Student: The target is the HAD hydrolase-like protein from unclassified Massilia, and the binder is a 67-residue minibinder.
Target sequence: MEVIYFDIGDTLAKAEFADDGKLVFHPLPGAIEALETLAAHRKGIISDPGEGQAAQDKAKAALQAAFGKYFSESALIHWGSKKSTALFEQAIKESGVKGDACLFVGENARERQCAKDAGMRTAATPQQAVQEVAAAPRPQPEQKREL
Starting binder: QSIKERVEEVLRELGGIVSFEEIQEAAERLAREIAAEGKLSEEEAIREVMREIKRHRREGRIRFRFR

Computed backbone of the complex, before any changes:
């Protein structure tokens, strides 16, 4: 598994409004632990913040505040509809790897099916993503092994 | 009409389950209308509006999700 794409809402976080109207993400139980366990993997976002650049900018700011240390590759952050294969196909293309080396993590079964139809593997939760990655470990380059 | 009553009316028009984008757009529009009346800044208005929206959510009067 080369790239792990996460949905945000009800997958990584519970969304809330701050008192000033700003969008805030509060990590769900186990989400941070999963992201830490996957520290060596390239991680990205596939999420639908709603229509328009303003919605995307607010979601990006909230993502950066809550999870910024885990999502350092801006090319792996994708905003848009998850109701077809289109966004998932774009995410595979921007990843630079094959679709079967991408994992989409999200609780919505129809969205997971769109990801599968685009050629990705899927998991329903961040905890399941850790298990899926452990079952299909990242290929290691040839290196000297020490005992 | 109080801010409380105006928020209740806006939420009633939105219906049951709505997106964060829909709530945010409605709240920002209402805050701009309140600010145009000259008694509150837009920043003050959005805080009052959001206070009421969050109260309605806590009381189960509306549900909204980030997708």
Structures and changes in binding alike are computed here, not measured. The first candidate makes four changes to the binder: F20N and E21A on helix 2, R47A on helix 3 and F64Y on strand 2. How does it fare?

Tutor: Computed binding goes down by a lot, so the template stays as it is. In the template, binder F20 lies against target A15, E16, F17 and L23, while the side chain of binder E21 hydrogen-bonds to the backbone of target E51. The candidate has no trustworthy placement on the target, so its new contacts can't be read. Swapping a large aromatic for small, polar asparagine probably hurts on such a greasy patch, but four changes came together and none can be blamed alone.

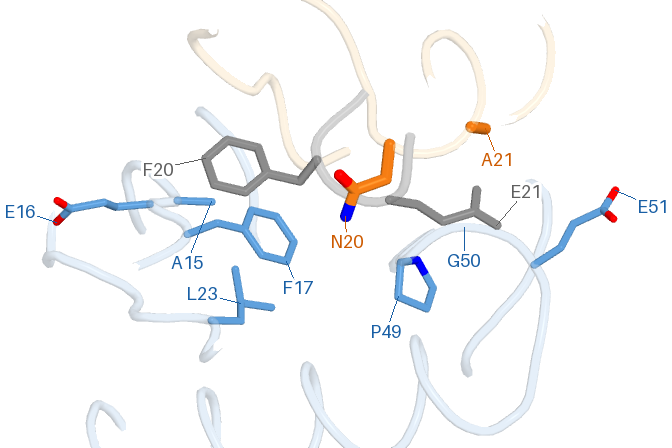
F20N and E21A near target residues A15, E16, F17, L23, P49, G50 and E51, with the old side chains gray, the new ones orange and the target blue. Each close-up shows one of several predicted models, with close polar atoms joined by dashes; the text goes by what most predictions agree on, which may be fewer bonds.

Student: What about E21V, R47Y, R57K and F64Y together, on the same template?

Tutor: Computed binding stays about level, and the template is kept. Binder V21 gives up E21's contacts with target G50 and E51 and rests on target A55 instead. Y47 touches target D19, where R47 only grazed D19 and D20. K57 keeps R57's salt bridge with target E16, and Y64 still lies against target F17. The likely reason for the even result is that the charge at 57 and the aromatic ring at 64 are both preserved.

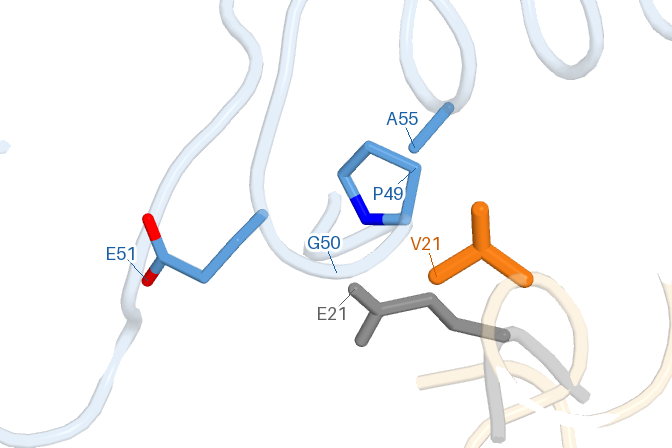
E21V beside target residues P49, G50, E51 and A55.

Student: Now a single change, M50N, on helix 3.

Tutor: Down it goes, and by a lot; the template keeps M50. That methionine sits against target F17 and G21. With asparagine there, the model finds no reliable way to seat the binder. Because nothing else changed, the loss belongs to this position. A shorter, polar side chain is presumably a poor partner for the ring of target F17.

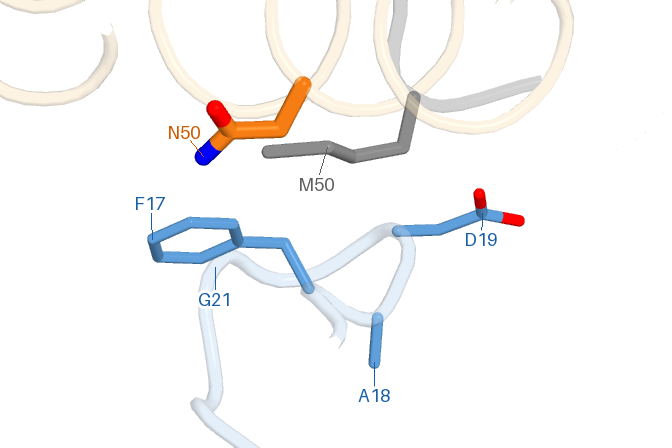
M50N facing target residues F17, A18, D19 and G21.

Student: The next candidate carries F20L, E21S and Q24E on helix 2, plus R57A on helix 3. Does the template change?

Tutor: No, computed binding drops heavily. Binder Q24 lies against target F17 and K58, and its side chain hydrogen-bonds to the backbone of target G21; binder R57 pairs with target E16. The candidate's pose is too uncertain to show what replaces any of this. R57A certainly removes a positive charge that faced an acid, which may contribute, but the four changes can't be separated.

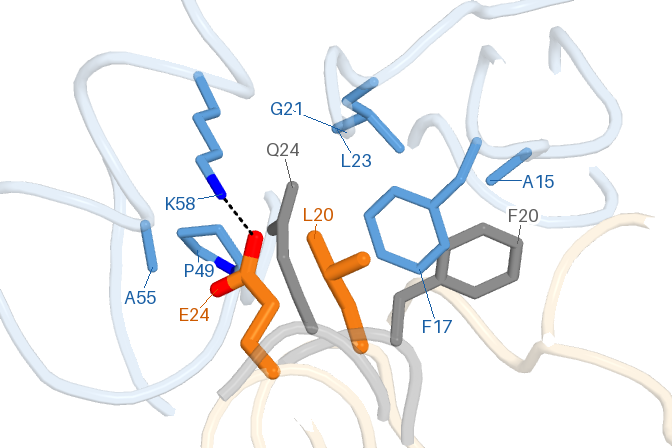
F20L and Q24E near target residues A15, F17, G21, L23, P49, A55 and K58.

Student: And F20L again, this time with E21A, Q24M and I46V?

Tutor: Computed binding again falls a long way, and the template stands. Here the pose can be read. Binder L20 reaches only target F17 and L23, losing A15 and E16. M24 still covers target F17 and K58 but no longer bonds to the backbone of G21. A21 keeps a contact with target G50 and gains a backbone-to-backbone hydrogen bond with P49, while V46 holds on to target D20. Elsewhere, K54 loses its hydrogen bond to the backbone of F17. Leucine's smaller size may explain the thinner cover at position 20, though the bundle hides how much that matters.

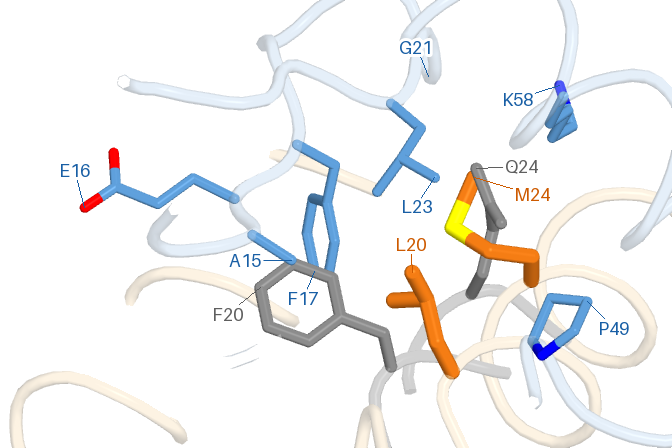
F20L and Q24M near target residues A15, E16, F17, G21, L23, P49 and K58.

Student: Suppose the changes are Q24V on helix 2, F64R and R65P on strand 2, and F66I in the loop near the end of the chain.

Tutor: That costs a great deal of computed binding, so none of them is carried forward. Binder F66 touches target A15, L23, F25, P49 and A59, and F64 lies against target F17; R65 has no steady contact with the target. The candidate can't be placed with confidence. Replacing the broad ring of F66 with a smaller side chain could weaken that cluster, but with three other changes present this remains a suspicion.

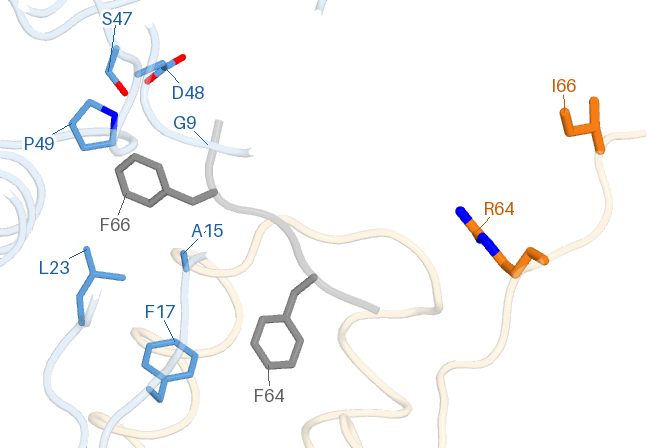
F66I and F64R laid onto the earlier design's pose, near target residues G9, A15, F17, L23, S47, D48 and P49.

Student: Then I23V on helix 2, K54S and R57P on helix 3, and F64H on strand 2?

Tutor: A large fall in computed binding, and the template is unchanged. Binder I23 rests on target F17. K54 forms a salt bridge with target D19, and its side chain hydrogen-bonds to the backbone of F17; R57 pairs with target E16. No dependable pose survives the changes. Two positive charges facing acids are gone, and proline tends to disrupt a helix, so either could be involved. The group doesn't say which.

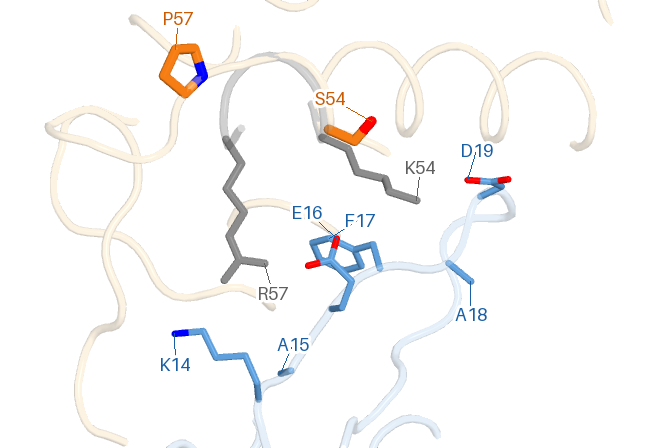
K54S and R57P laid onto the earlier design's pose, near target residues K14, A15, E16, F17, A18 and D19.

Student: Next is E21S alone.

Tutor: Computed binding goes up, and S21 joins the template. The contacts don't explain it: serine only grazes target P49, G50, E51 and A55, and the hydrogen bond to the backbone of E51 is lost. One tentative reading is that removing a negative charge beside the acidic E51 helps. Still, E21V removed it too, in a group that only broke even. The same serine also sat in a group that fell far, so that loss probably came from its companions.

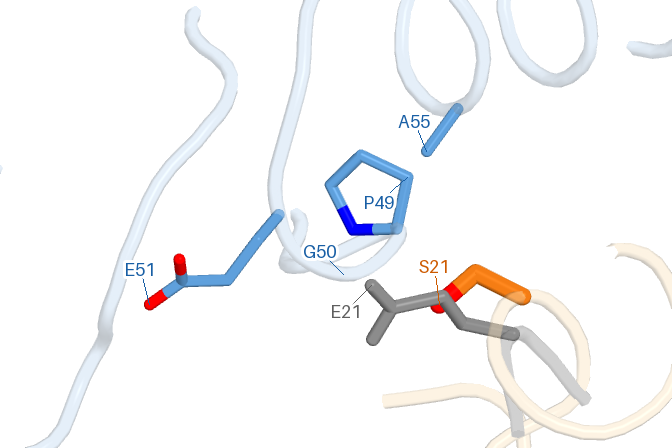
E21S beside target residues P49, G50, E51 and A55.

Student: With S21 in place, what does I53V on helix 3 do?

Tutor: Almost nothing: computed binding is about the same, and I53 stays in the template. Neither side chain has a steady contact with the target. The swap is also mild, one greasy branched side chain for a slightly smaller one, which fits the flat result.

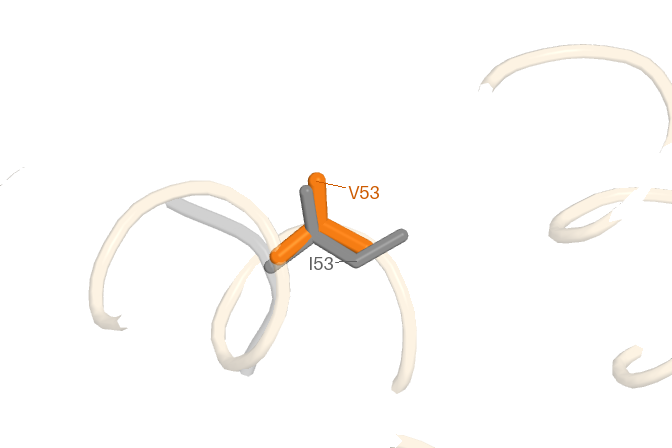
I53V on helix 3, with no target residue close enough to be drawn.

Student: Another group: Q1M at the start of the chain, S19M on strand 1, and F20M and Q24G on helix 2.

Tutor: This one raises computed binding, and all four changes enter the template. Binder M20 still covers target A15, E16, F17 and L23, the same four residues as F20. M19 newly grazes target D48, P49 and G50, while M1 touches nothing steadily. G24 gives up Q24's contact with K58 and its bond to the backbone of G21, keeping only a light touch on F17. Binder M50 also gains contact with target D19. Methionine is long and greasy, which may be why it can stand in for phenylalanine at 20, but the gain belongs to the group.

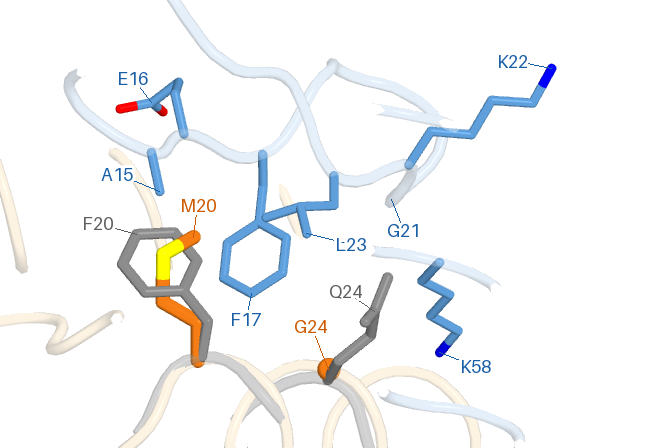
F20M and Q24G near target residues A15, E16, F17, G21, K22, L23 and K58.

Student: On that new template, how about I46V by itself?

Tutor: Computed binding hardly moves, so I46 is retained. Isoleucine and valine both lie against target D20. They are close in size and equally greasy, a likely reason for the tie. It also suggests that I46V was not the main trouble in the earlier group that contained it.

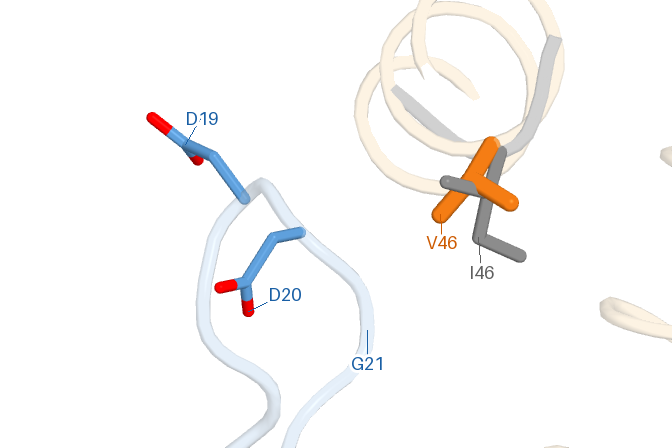
I46V near target residues D19, D20 and G21.

Student: F64P, alone on strand 2?

Tutor: Computed binding is about level again, and the template keeps F64. That is surprising from the contacts. Binder P64 loses F64's hold on target F17, M20 lets go of L23, R47 loses D20, and R57 gives up its salt bridge with E16 and ends up near the like-charged K14. The contacts alone would suggest a loss, and they don't explain why none appears. The packing at 64 may simply count for little.

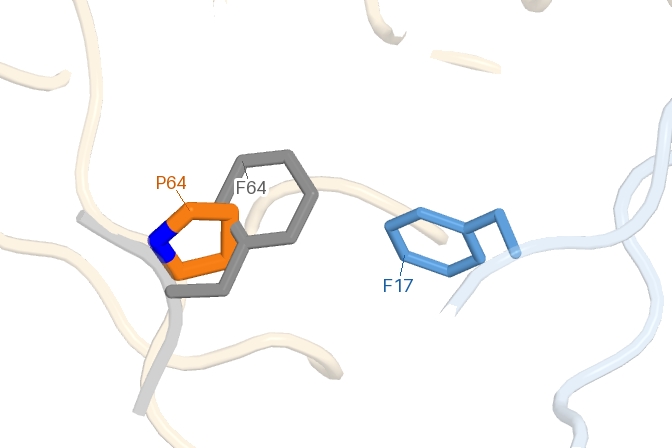
F64P near target residue F17.

Student: And V18A on strand 1?

Tutor: Up goes computed binding, and A18 becomes part of the template. Neither valine nor alanine has a steady contact with the target, and no other contact shifts to account for the gain. Any effect would have to be indirect, perhaps through the binder's own fold, but the contacts can't confirm that.

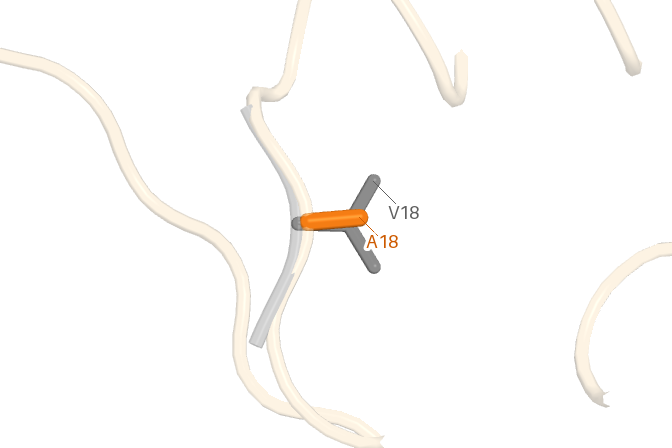
V18A on strand 1, with no target residue close enough to be drawn.

Student: Does K39G, in a loop, matter?

Tutor: Not noticeably. Computed binding stays where it was, and K39 remains. Position 39 has no steady contact with the target before or after. Binder M50 does lose its touch on target D19, apparently at little cost. Being away from the interface is the simplest reason for the quiet result.

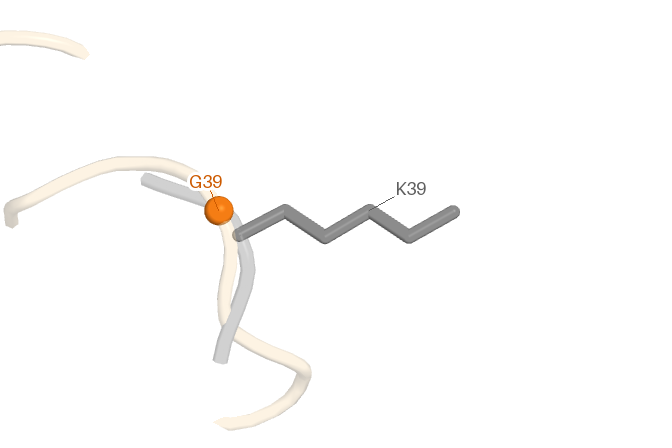
K39G in its loop, with no target residue close enough to be drawn.

Student: E48A, on helix 3?

Tutor: No real change in computed binding here either, so the template holds on to E48. Neither the glutamate nor the alanine meets the target steadily. M50 again loses D19, and again the prediction is indifferent, so that contact looks like a minor one.

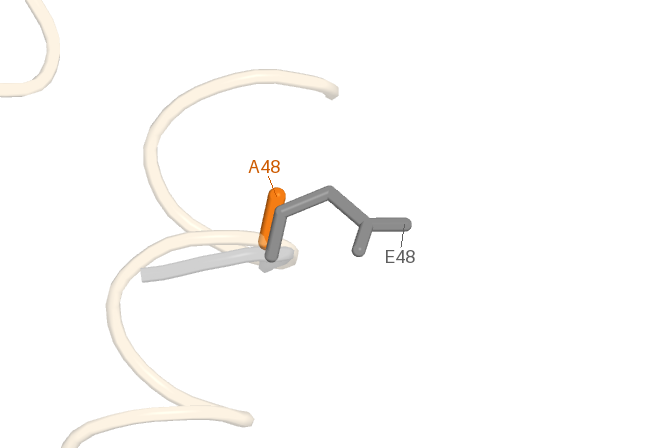
E48A on helix 3, with no target residue close enough to be drawn.

Student: Then a group of four: I23L and E25F on helix 2, F64M on strand 2 and F66H in the loop.

Tutor: Computed binding drops sharply, and the template is untouched. In it, binder F66 reaches target I8, A15, L23, F25, P49 and A59, while I23 and F64 both lie against F17. The candidate has no pose worth reading. Histidine is more polar than phenylalanine and may suit the greasy surroundings of F66 less well, though the other three changes could share the blame.

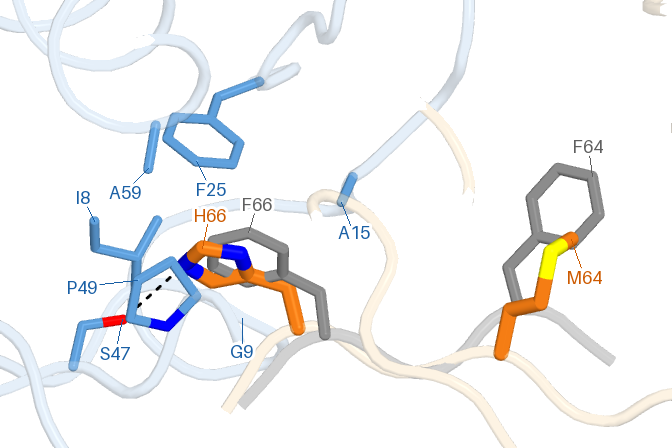
F66H and F64M near target residues I8, G9, A15, F25, S47, P49 and A59.

Student: Last, E25K on helix 2.

Tutor: Computed binding is about unchanged, and E25 stays. The glutamate has no steady contact with the target; the lysine just grazes target E51. Opposite charges might be expected to attract, but no salt bridge appears, which may be why nothing is gained.

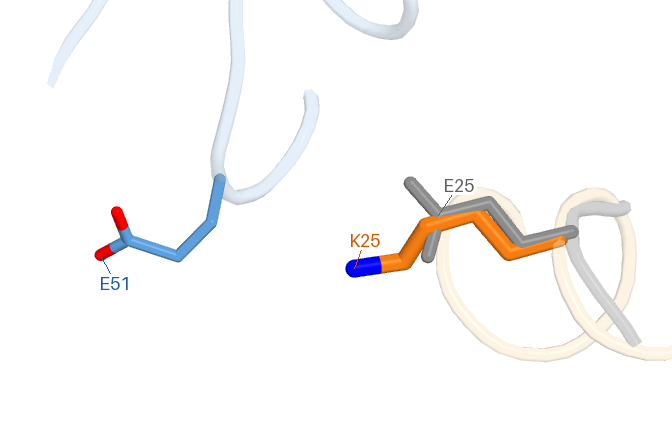
E25K near target residue E51.

Student: So which design comes out on top?

Tutor: The best is the template as it stood after V18A. It carries Q1M, V18A, S19M, F20M, E21S and Q24G, and its computed binding is far above that of the starting binder.
Final binder: MSIKERVEEVLRELGGIAMMSEIGEAAERLAREIAAEGKLSEEEAIREVMREIKRHRREGRIRFRFR

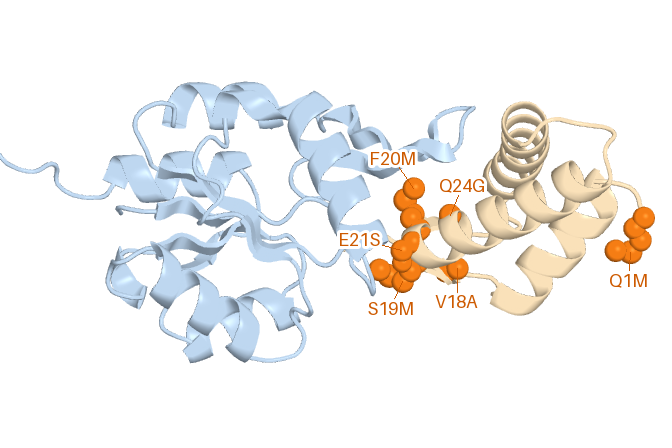
The whole final complex, with the target pale blue, the binder pale orange and the side chains that differ from the start shown as orange spheres.

Student: What, then, does this target want from a binder?

Tutor: The predictions favor a greasy centre built around target F17. Binder position 50 is the clearest case: M50 lies there, and asparagine alone costs a great deal. Position 20 favors a long or large greasy side chain, since phenylalanine and methionine both cover A15, E16, F17 and L23. Leucine and asparagine there appear only in groups that fall far. F66 fills a second greasy cluster, from I8 and A15 to P49 and A59. Keeping its aromatic ring is the safer choice, though isoleucine and histidine were tried only alongside other changes.

Around that centre, the target's acids call for positive charge: K54 faces D19, and R57 faces E16. Lysine serves at 57 in a group that breaks even, while alanine and proline appear there only in groups that fall. Yet F64P loses the R57 salt bridge without a penalty, so that bridge helps the picture more than it proves essential. Binder E28 meets target K58, and R67 meets E111 in the final design, but neither was varied.

Elsewhere there is freedom. At 21, serine alone is favored, even with few contacts. At 24, glycine is acceptable alongside the changes that came with it. Position 46 takes isoleucine or valine equally, and 64 tolerates proline, as well as tyrosine within a group. Single changes at 25, 39, 48 and 53 hardly register. The things to avoid are a polar side chain at 50 and, more cautiously, replacing several contact residues at once.